How can an antibody grip a site that is part oily surface, part polar rim and part glycine-rich tail? The target is CysO, an archaeal sulfur carrier protein. Its site includes hydrophobic Phe58 and Leu83, charged Arg11, Asp63 and Arg65, and a C-terminal stretch, Ala85 to Gly89, with few side-chain atoms to hold. Every structure and outcome here comes from a prediction, and none from an experiment.

Target sequence: MVIVRLATPLRKFSGGKPEIKTEGSTVREVIDNIEAKSPGFADKILDDSDIKQFINIFHNNEDIRFQKGIDTEIKPDDVLSILPAVSGG

Starting antibody Fv: VH: QVQLQQPGAELVKPGASVKLSCKASGYILTDAYTHWVKQRPGRGLEWIGRIIVSIGVAAYNEKFKSKATLQVDKPSSTAYMQLSSLTSEDSAVYYCARVEMDDDGASEYWGQGTTLTVSS VL: QAVVTQESALTTSPGETVTLTCRSSTGIDISDAYVNWVQEKPDHLFTGLIGGTSNRLPGVPARFSGSLIGDKAALTITGGQTEDEAIYFCALAHDNRWVFGGGTKLTVL

In silico complex, binder last:
């Protein structure tokens, strides 16, 4: 299970919880699994099947843009943090 | 609603290090970014970097990567910037700016600035 | 990398509308970034005005608005007040970095 931390603007997709657990071996799979349980999540996070420019995703506190992006590999008990890039309202 | 407290002044010697603080008080949110900004007379504003408060991850302006280190202490709601190997070029006013996120959008708060003087 | 350009100075009168602009000259298309506006008053008093290009921050008077106009970001002060005399900075927010413009000194006579 992967621990997914969602910033406040995204918590409607986690039932208001700051963290949820889900399955997935890549960032893409985790997003797809959250979408399956909470429709609309992918539309908030993705633009044409890639991560929106103003969405930050960290895998174990490391920006996935400096890893394999949305195809970044995830191990059990890893932490994924998803939050908007700021100064956006 | 949120206030950022910075020390007014710091006086340090060349070659030393200094750790500048930025304490948030009021109704603070955990989903926040703290930015650090340098201002010298006649030179406008320079963005040094920012730290994501919830996870402690920093990003830096390349110009400042070897000069500045950003940290947060979540229990005290205090962000820190350490400046190393100080020279007279580091004499400036340093601001923290905190951007908070909630369901309704973002809020932005600025500290009063710390005047750093690097002098022998 | 990116250079952000603002008018160095503008003059207006109480009650008039003034528009300050913010342009990226290289590296970053303004439409690919958020643009923030911040006001500096004497004694180093910084107040955020606009975040995310067009979103007025809480507590900011309604006369302040942000927009995109062509290839520029704009801060419009509708019905300016004498207390609006200040230096106004824009910042391009792109790839989790801010790049400040040089600032516009607004004089209200």
């Amino acid at each position: 299970m992967v621990i997914v931390r969602l910033a406040t603007p995204l918590r409607k997709f986690s039932g208001g919880k700051p963290e949820i657990k889900t399955e997935g071996s890549t960032v893409r799979e985790v997003i797809d699994n959250i979408e399956a349980k909470s429709p609309g999540f992918a539309d908030k996070i993705l633009d044409d099947s890639d991560i929106k420019q103003f969405i930050n995703i960290f895998h174990n506190n490391e920006d996935i843009r400096f890893q394999k992006g949305i195809d970044t590999e995830i191990k059990p008990d890893d932490v994924l943090s998803i939050l908007p890039a700021v100064s956006g309202g | 609603q949120v206030q950022l407290q910075q020390p007014g002044a710091e006086l340090v010697k060349p070659g030393a290090s200094v750790k500048l603080s930025c304490k948030a008080s009021g109704y603070i949110l955990t989903d926040a970014y703290t930015h650090w900004v340098k201002q010298r007379p006649g030179r406008g504003l320079e963005w040094i970097g920012r730290i994501i408060v919830s996870i402690g991850v920093a990003a830096y302006n390349e110009k400042f990567k070897s000069k500045a280190t950003l940290q947060v202490d979540k229990p005290s709601s205090t962000a820190y910037m350490q400046l190393s190997s100080l020279t007279s070029e580091d004499s400036a006013v340093y601001y923290c700016a905190r951007v908070e996120m909630d369901d309704d959008g973002a809020s932005e708060y600025w500290g009063q600035g710390t005047t750093l003087t690097v002098s022998s | 990398q990116a250079v952000v350009t603002q008018e160095s100075a503008l003059t207006t009168s109480p009650g008039e509308t003034v528009t300050l602009t913010c342009r990226s000259s290289t590296g970053i298309d303004i439409s690919d970034a958020y643009v923030n506006w911040v006001q500096e008053k004497p004694d180093h008093l910084f107040t955020g005005l606009i975040g995310g290009t067009s979103n007025r921050l809480p507590g900011v008077p309604a006369r302040f608005s942000g927009s995109l106009i062509g290839d520029k970001a704009a801060l419009t002060i509708t019905g300016g007040q004498t207390e609006d005399e200040a230096i106004y900075f824009c910042a391009l927010a792109h790839d989790n970095r801010w790049v400040f413009g040089g600032g516009t000194k607004l004089t209200v006579l």

Residues are numbered sequentially along each chain. Antibody residues are marked heavy-chain or light-chain, and unmarked residues belong to the target. Each round is compared with the parent, the best design up to that point.

What does heavy-chain V57T, in CDR-H2, do? It ranks about the same, so the parent stays. The valine rests against Phe58 and Asn61. Threonine, similar in shape, keeps the Phe58 contact and hydrogen-bonds to the Asn61 backbone. Elsewhere, heavy-chain Ile55 reaches Asn61, and light-chain Trp98 replaces light-chain Tyr34 against Gly88, adding a backbone hydrogen bond. New bonds need not bring a net gain.

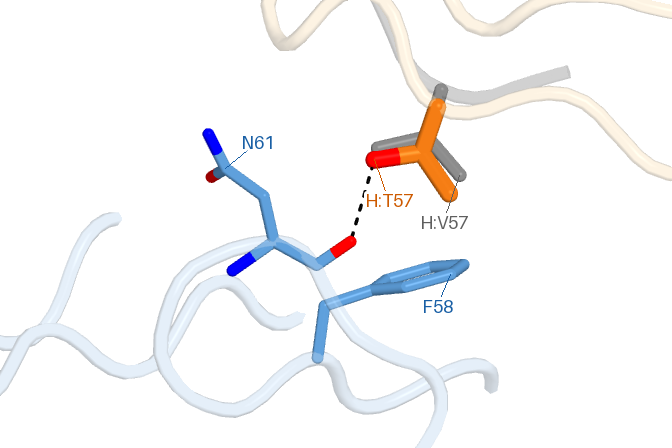
Heavy-chain V57T beside Phe58 and Asn61, with the old side chain gray, the new one orange and target residues blue. These views use one predicted model apiece and draw its polar contacts as dashes; only those that persist from model to model count as bonds in the text.

How does heavy-chain D102F, in CDR-H3, fare? It ranks far worse and is dropped. The aspartate only grazes Thr8 and Pro9, yet with phenylalanine the complex cannot be modelled reliably. Such slight contacts do not explain the loss, though a large, uncharged ring might disturb the loop.

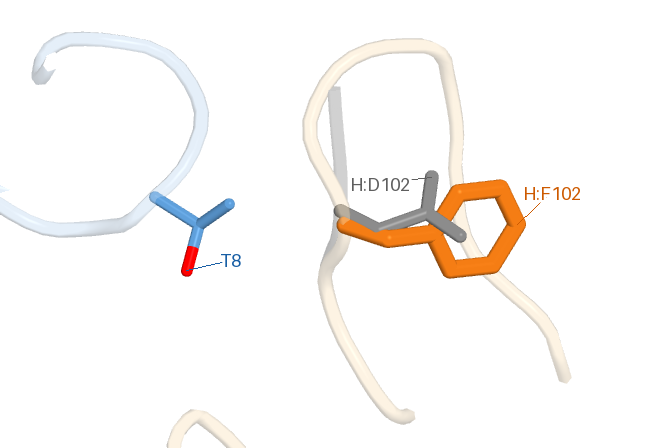
Heavy-chain D102F near Thr8, laid onto the parent's pose.

What follows from light-chain N96R, in CDR-L3? Computed binding is essentially unchanged, and the parent is retained. Asparagine hydrogen-bonds to Asn56. Arginine instead leans on Asn56 and forms a salt bridge with Asp63, but it also comes close to the positive Arg65. The gain and the costs plausibly cancel.

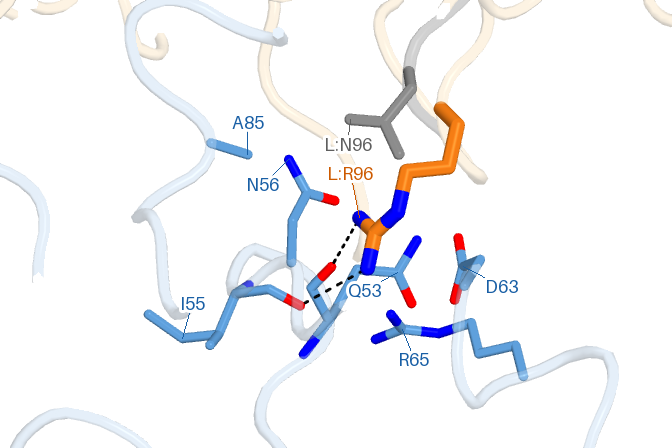
Light-chain N96R among Gln53, Asn56, Asp63 and Arg65.

What about light-chain D32Y in CDR-L1 together with light-chain G52D in CDR-L2? The calculation strongly disfavors the pair, and neither is kept. Both original residues hydrogen-bond through their own backbones, light-chain Asp32 to Gln53 and light-chain Gly52 to the Ser87 backbone. The variant has no dependable placement. A side-chain swap can shift a backbone, but either mutation could be responsible.

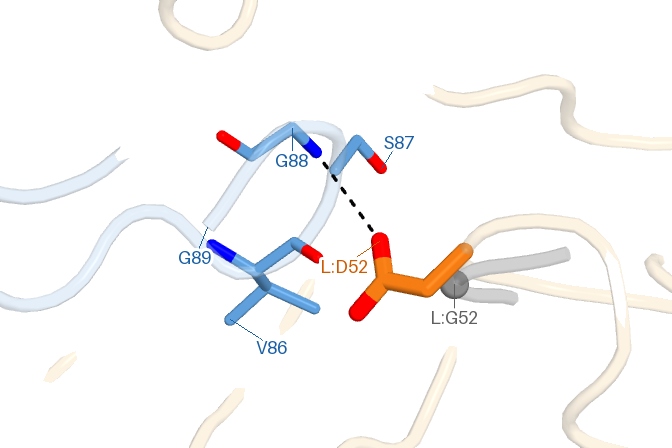
Light-chain G52D beside Val86, Ser87, Gly88 and Gly89.

Where do heavy-chain Y33N, in CDR-H1, and heavy-chain V57L leave the design? Predicted binding falls sharply, so the parent stands. The tyrosine lies against Leu83 and hydrogen-bonds to Asn56 and the Pro84 backbone, while the valine covers Phe58 and Asn61. No trustworthy complex emerges for the variant. Asparagine probably lacks the ring's reach and surface, although the longer leucine may also interfere.

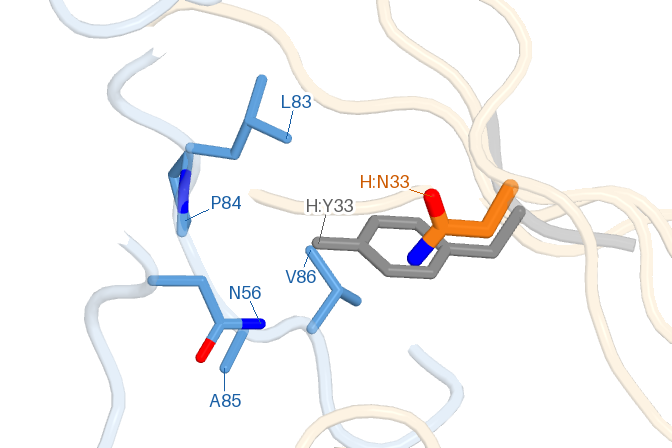
Heavy-chain Y33N near Asn56, Leu83, Pro84 and Val86.

How do heavy-chain D31A, in CDR-H1, and light-chain G52L compare with the parent? They rank much worse and are discarded. The aspartate touches Ala7, hydrogen-bonds to both the side chain and backbone of Thr8, and forms a salt bridge with Arg11. Alanine has no carboxylate for that polar network. Leucine also adds bulk where glycine meets Ser87, so the failure to find a convincing binding mode cannot be assigned to either alone.

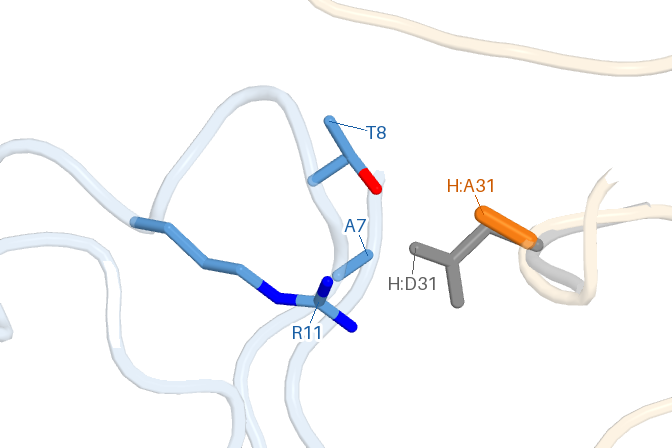
Heavy-chain D31A beside Ala7, Thr8 and Arg11, laid onto the parent's pose.

What happens with light-chain N96T? Computed binding goes down, and the asparagine stays. Threonine gives up the hydrogen bond to Asn56 for a contact with Ala85, and heavy-chain Met101 loses touch with Pro9. Arginine also surrendered that hydrogen bond but gained a salt bridge, whereas threonine seems too short to find a polar replacement.

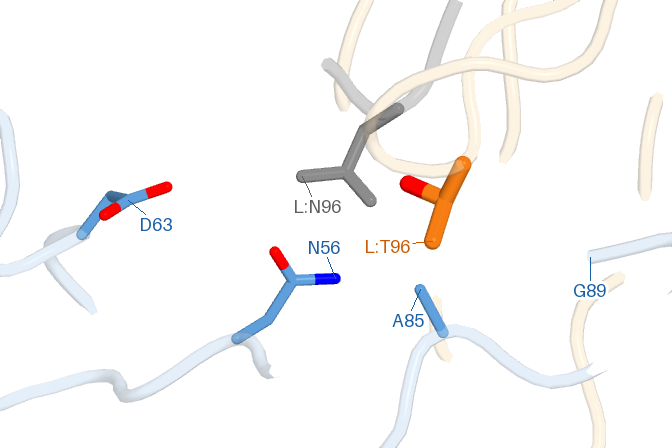
Light-chain N96T near Asn56, Asp63, Ala85 and Gly89.

What is the effect of heavy-chain D31L with light-chain N55T, in CDR-L2? The pair is expected to hurt badly and is set aside. The asparagine only brushes Gly89, while the aspartate holds Thr8 and Arg11. Leucine is about the size of aspartate but can neither accept hydrogen bonds nor pair with a charge. That is the likelier reason the modelled complex becomes uncertain, though it is not tested separately.

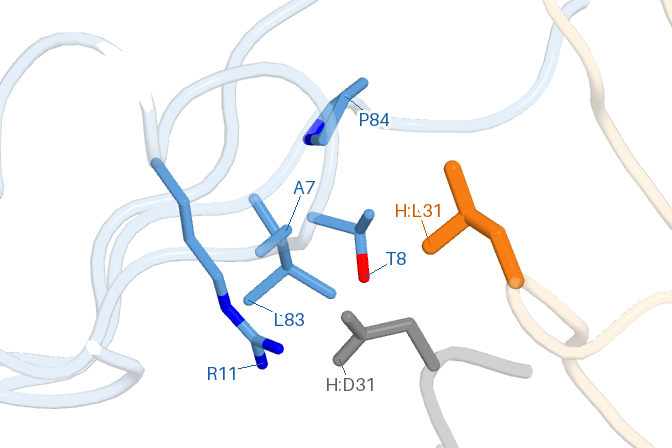
Heavy-chain D31L near Ala7, Thr8 and Arg11.

What comes of heavy-chain D103E, in CDR-H3, with light-chain W98R, in CDR-L3? The design ranks better and becomes the parent. Either acidic residue merely skims Thr8 and Pro9. The clearer change is in the light chain, where tryptophan hardly meets Ser87 but arginine hydrogen-bonds to its backbone. A long, flexible donor suits a tail with exposed carbonyls, although the glutamate may share the credit.

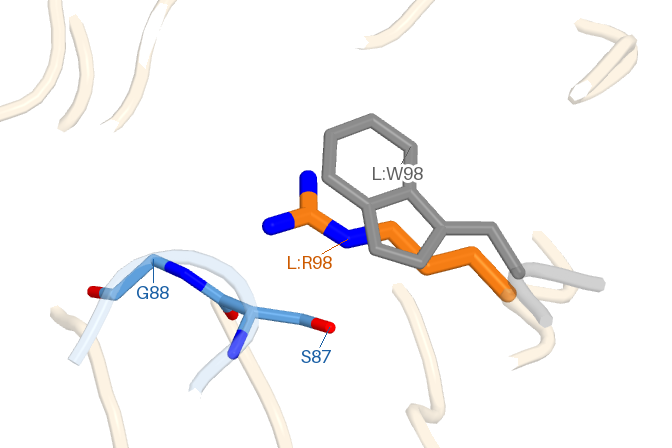
Light-chain W98R beside Ser87 and Gly88.

How does this parent respond to heavy-chain Y33V plus heavy-chain V99I, in CDR-H3? Computed binding drops steeply, and both are rejected. The tyrosine now rests on Ala85 and still bonds to the Pro84 backbone, while heavy-chain Val99 is only lightly in touch with Val86. The variant cannot be placed with confidence. Loss of the ring and hydroxyl is a plausible cause, consistent with the earlier asparagine, but isoleucine could also crowd the tail.

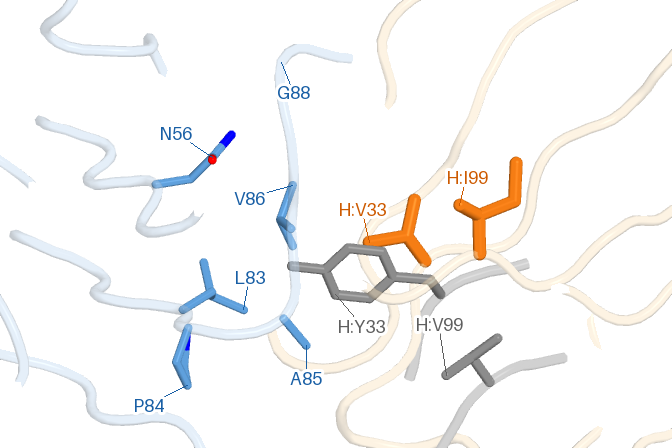
Heavy-chain Y33V and V99I near Asn56, Pro84, Ala85 and Val86.

What does light-chain G52E do alone? The calculation favors it, and it is carried forward. In this parent the glycine has no persistent contact with the target, whereas glutamate hydrogen-bonds to the Ser87 backbone, which probably helps secure the tail. Aspartate and leucine fared badly here, but each came with another mutation in an earlier parent. Those rounds therefore never showed that glycine was required.

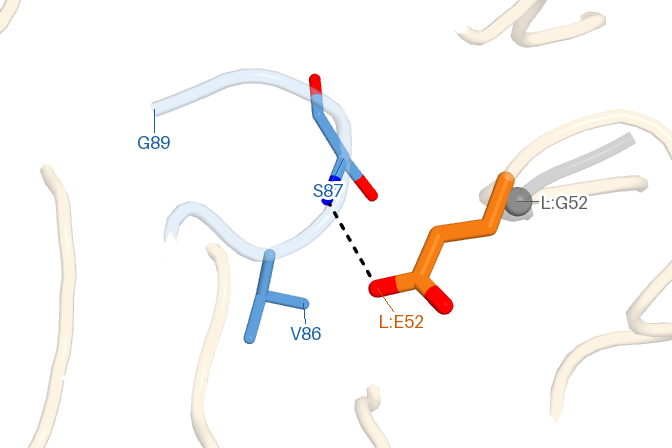
Light-chain G52E beside Val86, Ser87 and Gly89.

What is the result of heavy-chain I52V, in CDR-H2? Predicted binding goes up, making this the new parent. Isoleucine touches Phe58 and Leu83, and the shorter valine keeps only Phe58 in this model. Meanwhile, heavy-chain Tyr33 regains its hydrogen bond to Asn56. Removing a little bulk may let neighboring residues settle while keeping the position hydrophobic.

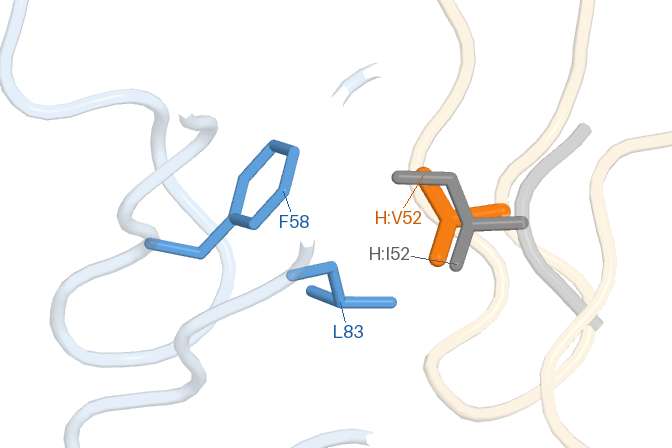
Heavy-chain I52V beside Phe58 and Leu83.

What happens when heavy-chain V57T and light-chain N96R are now combined? Together they are expected to help, and both join the parent. Threonine again keeps Phe58 and bonds to the Asn61 backbone, while heavy-chain Ile55 gains contact with Asn61. Light-chain Asn96 has by now only faint contacts. Arginine reaches the Gln53 backbone with a hydrogen bond and lies against Arg65 despite their like charges. Each mutation was neutral in the starting design, so the gain could reflect their pairing or the altered parent.

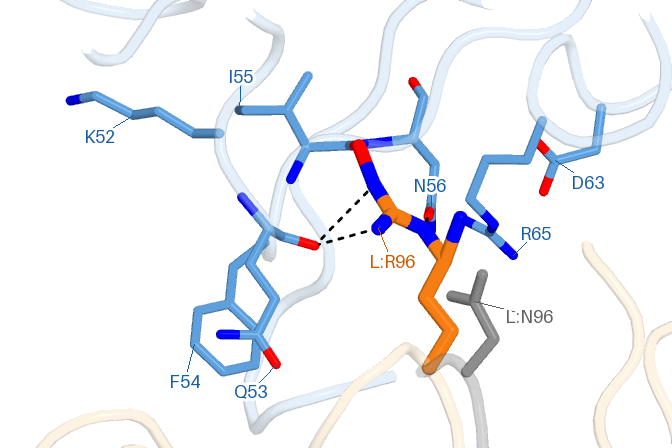
Light-chain N96R among Gln53, Asn56, Asp63 and Arg65.

How do heavy-chain R50A, in CDR-H2, and light-chain Y34L, in CDR-L1, perform? They rank worse, leaving the parent in place. The arginine hydrogen-bonds to the backbone of the terminal Gly89, while alanine makes no lasting contact. Leucine preserves the tyrosine's contact with Phe54, and light-chain Arg96 gains a salt bridge with Asp63. Releasing the tail's end may outweigh that gain, though the lost aromatic ring could also matter.

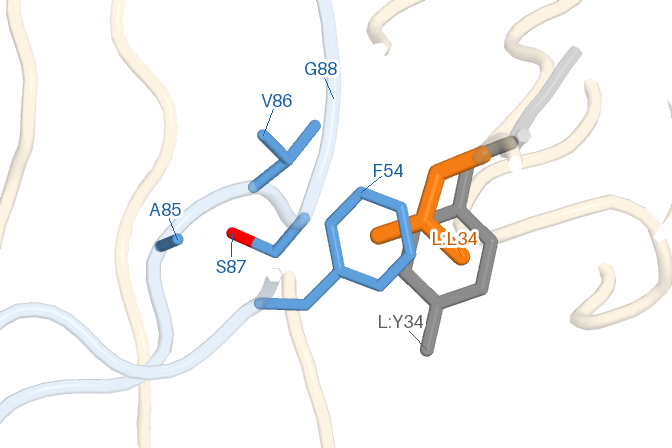
Light-chain Y34L near Phe54, Ser87 and Gly88.

What about heavy-chain V52T with light-chain R96F? The calculation disfavors them heavily, and neither is adopted. In this parent the valine touches both Phe58 and Leu83, but threonine retains only Phe58 and brings a hydroxyl to an oily patch. Phenylalanine lies against Arg65 and Phe66, removing the like-charge pairing but also the hydrogen bond to Gln53. Either mismatch in polarity could account for the decline.

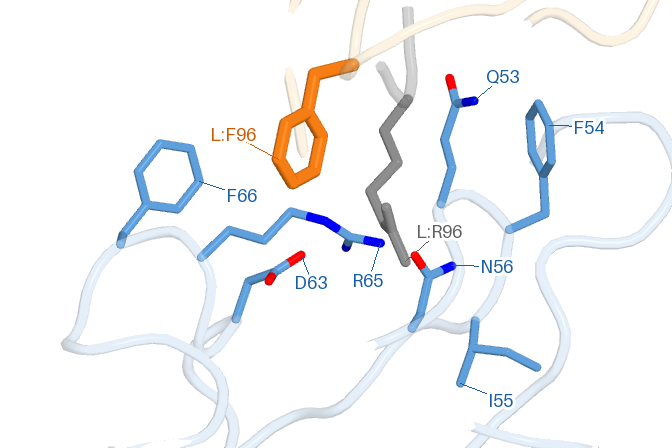
Light-chain R96F near Gln53, Arg65 and Phe66.

Where does heavy-chain M101H, in CDR-H3, rank? It ranks far worse, so methionine remains. That flexible, nonpolar side chain fits against Pro9, Pro84 and Val86, and with histidine no reliable arrangement is found. A rigid, polar ring probably suits this hydrophobic nook poorly. Because the mutation comes alone, the loss can be traced to this position.

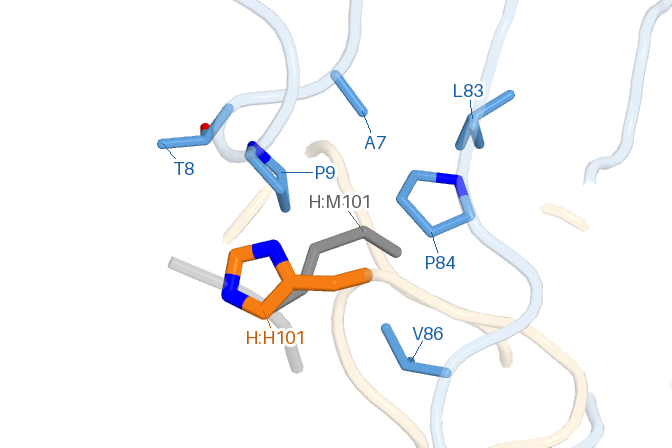
Heavy-chain M101H near Pro9, Pro84 and Val86, laid onto the parent's pose.

What do light-chain Y34T and light-chain R98Q bring? Computed binding goes down a long way, and the parent is unchanged. The tyrosine lies against Phe54 and the arginine bonds to the Ser87 backbone, but the variant's position is unresolved. Threonine offers less surface than tyrosine or leucine, and glutamine is shorter than arginine and uncharged. Their separate effects are unknown.

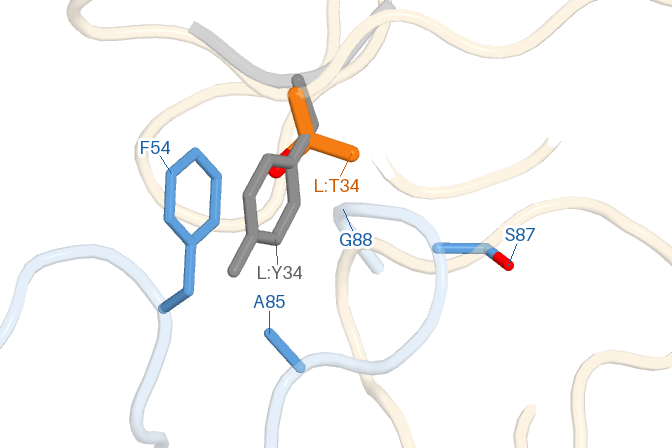
Light-chain Y34T near Phe54, Ala85, Ser87 and Gly88, laid onto the parent's pose.

How does heavy-chain D31A fare alongside heavy-chain R50P? The combination is expected to hurt severely and is not kept. It removes the carboxylate that holds Thr8 and Arg11 and the donor that reaches Gly89, and no credible complex results. Proline may also distort the antibody's backbone, so there are several possible causes.

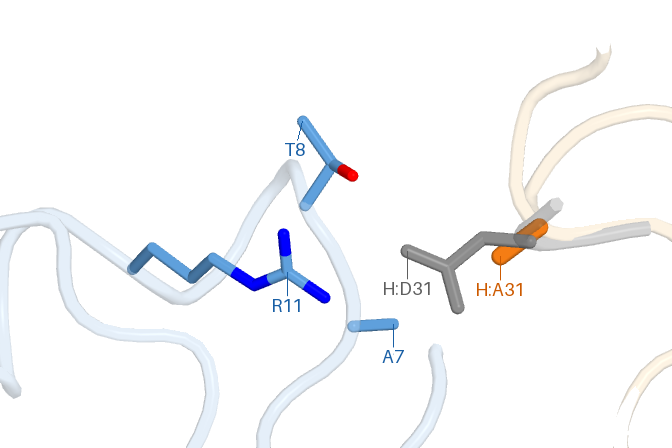
Heavy-chain D31A beside Ala7, Thr8 and Arg11, laid onto the parent's pose.

The best design overall is thus the parent formed when V57T and N96R arrive together. It carries heavy-chain I52V, V57T and D103E with light-chain G52E, N96R and W98R. It ranks far better than the start, and its interface is predicted with confidence.

Final antibody Fv: VH: QVQLQQPGAELVKPGASVKLSCKASGYILTDAYTHWVKQRPGRGLEWIGRIVVSIGTAAYNEKFKSKATLQVDKPSSTAYMQLSSLTSEDSAVYYCARVEMDEDGASEYWGQGTTLTVSS VL: QAVVTQESALTTSPGETVTLTCRSSTGIDISDAYVNWVQEKPDHLFTGLIGETSNRLPGVPARFSGSLIGDKAALTITGGQTEDEAIYFCALAHDRRRVFGGGTKLTVL

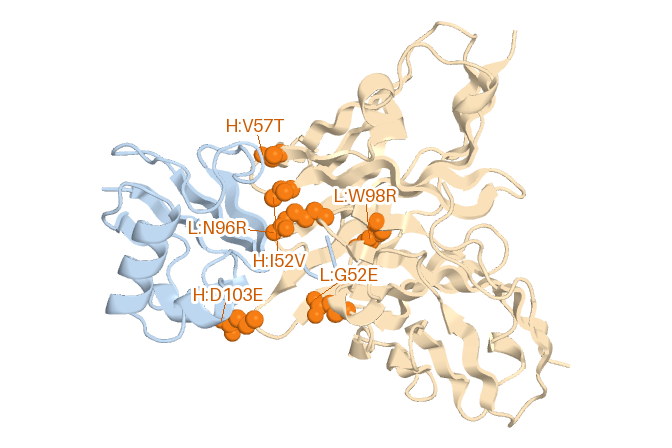
The whole final complex, with the target pale blue, the antibody pale orange and side chains that differ from the start as orange spheres.

What, then, does CysO want from a binder? The predictions favor holding its tail through the backbone, using long polar side chains: light-chain Glu52 and Arg98 at Ser87, and heavy-chain Arg50 at Gly89. They favor flexible, nonpolar heavy-chain Met101 against Pro9, Pro84 and Val86. Over Phe58 and Leu83, they prefer a compact hydrophobe, heavy-chain Val52, with heavy-chain Ile55 and Thr57 extending the contact to Asn61.

Around the rim, the favored design has a carboxylate at heavy-chain 31 for Thr8 and Arg11, tyrosine at heavy-chain 33 for Asn56 and Pro84, tyrosine at light-chain 34 for Phe54, and arginine at light-chain 96 for the Gln53 backbone. The support for these choices, and for both arginines at the tail, comes mainly from paired mutations and is less certain.

The calculations argue against histidine at heavy-chain 101, phenylalanine at heavy-chain 102 and threonine at light-chain 96. More tentatively, they discourage removing the heavy-chain 31 carboxylate or shrinking either tyrosine. An added salt bridge or hydrogen bond does not guarantee a better rank, and the same mutation can matter differently as the residues around it change.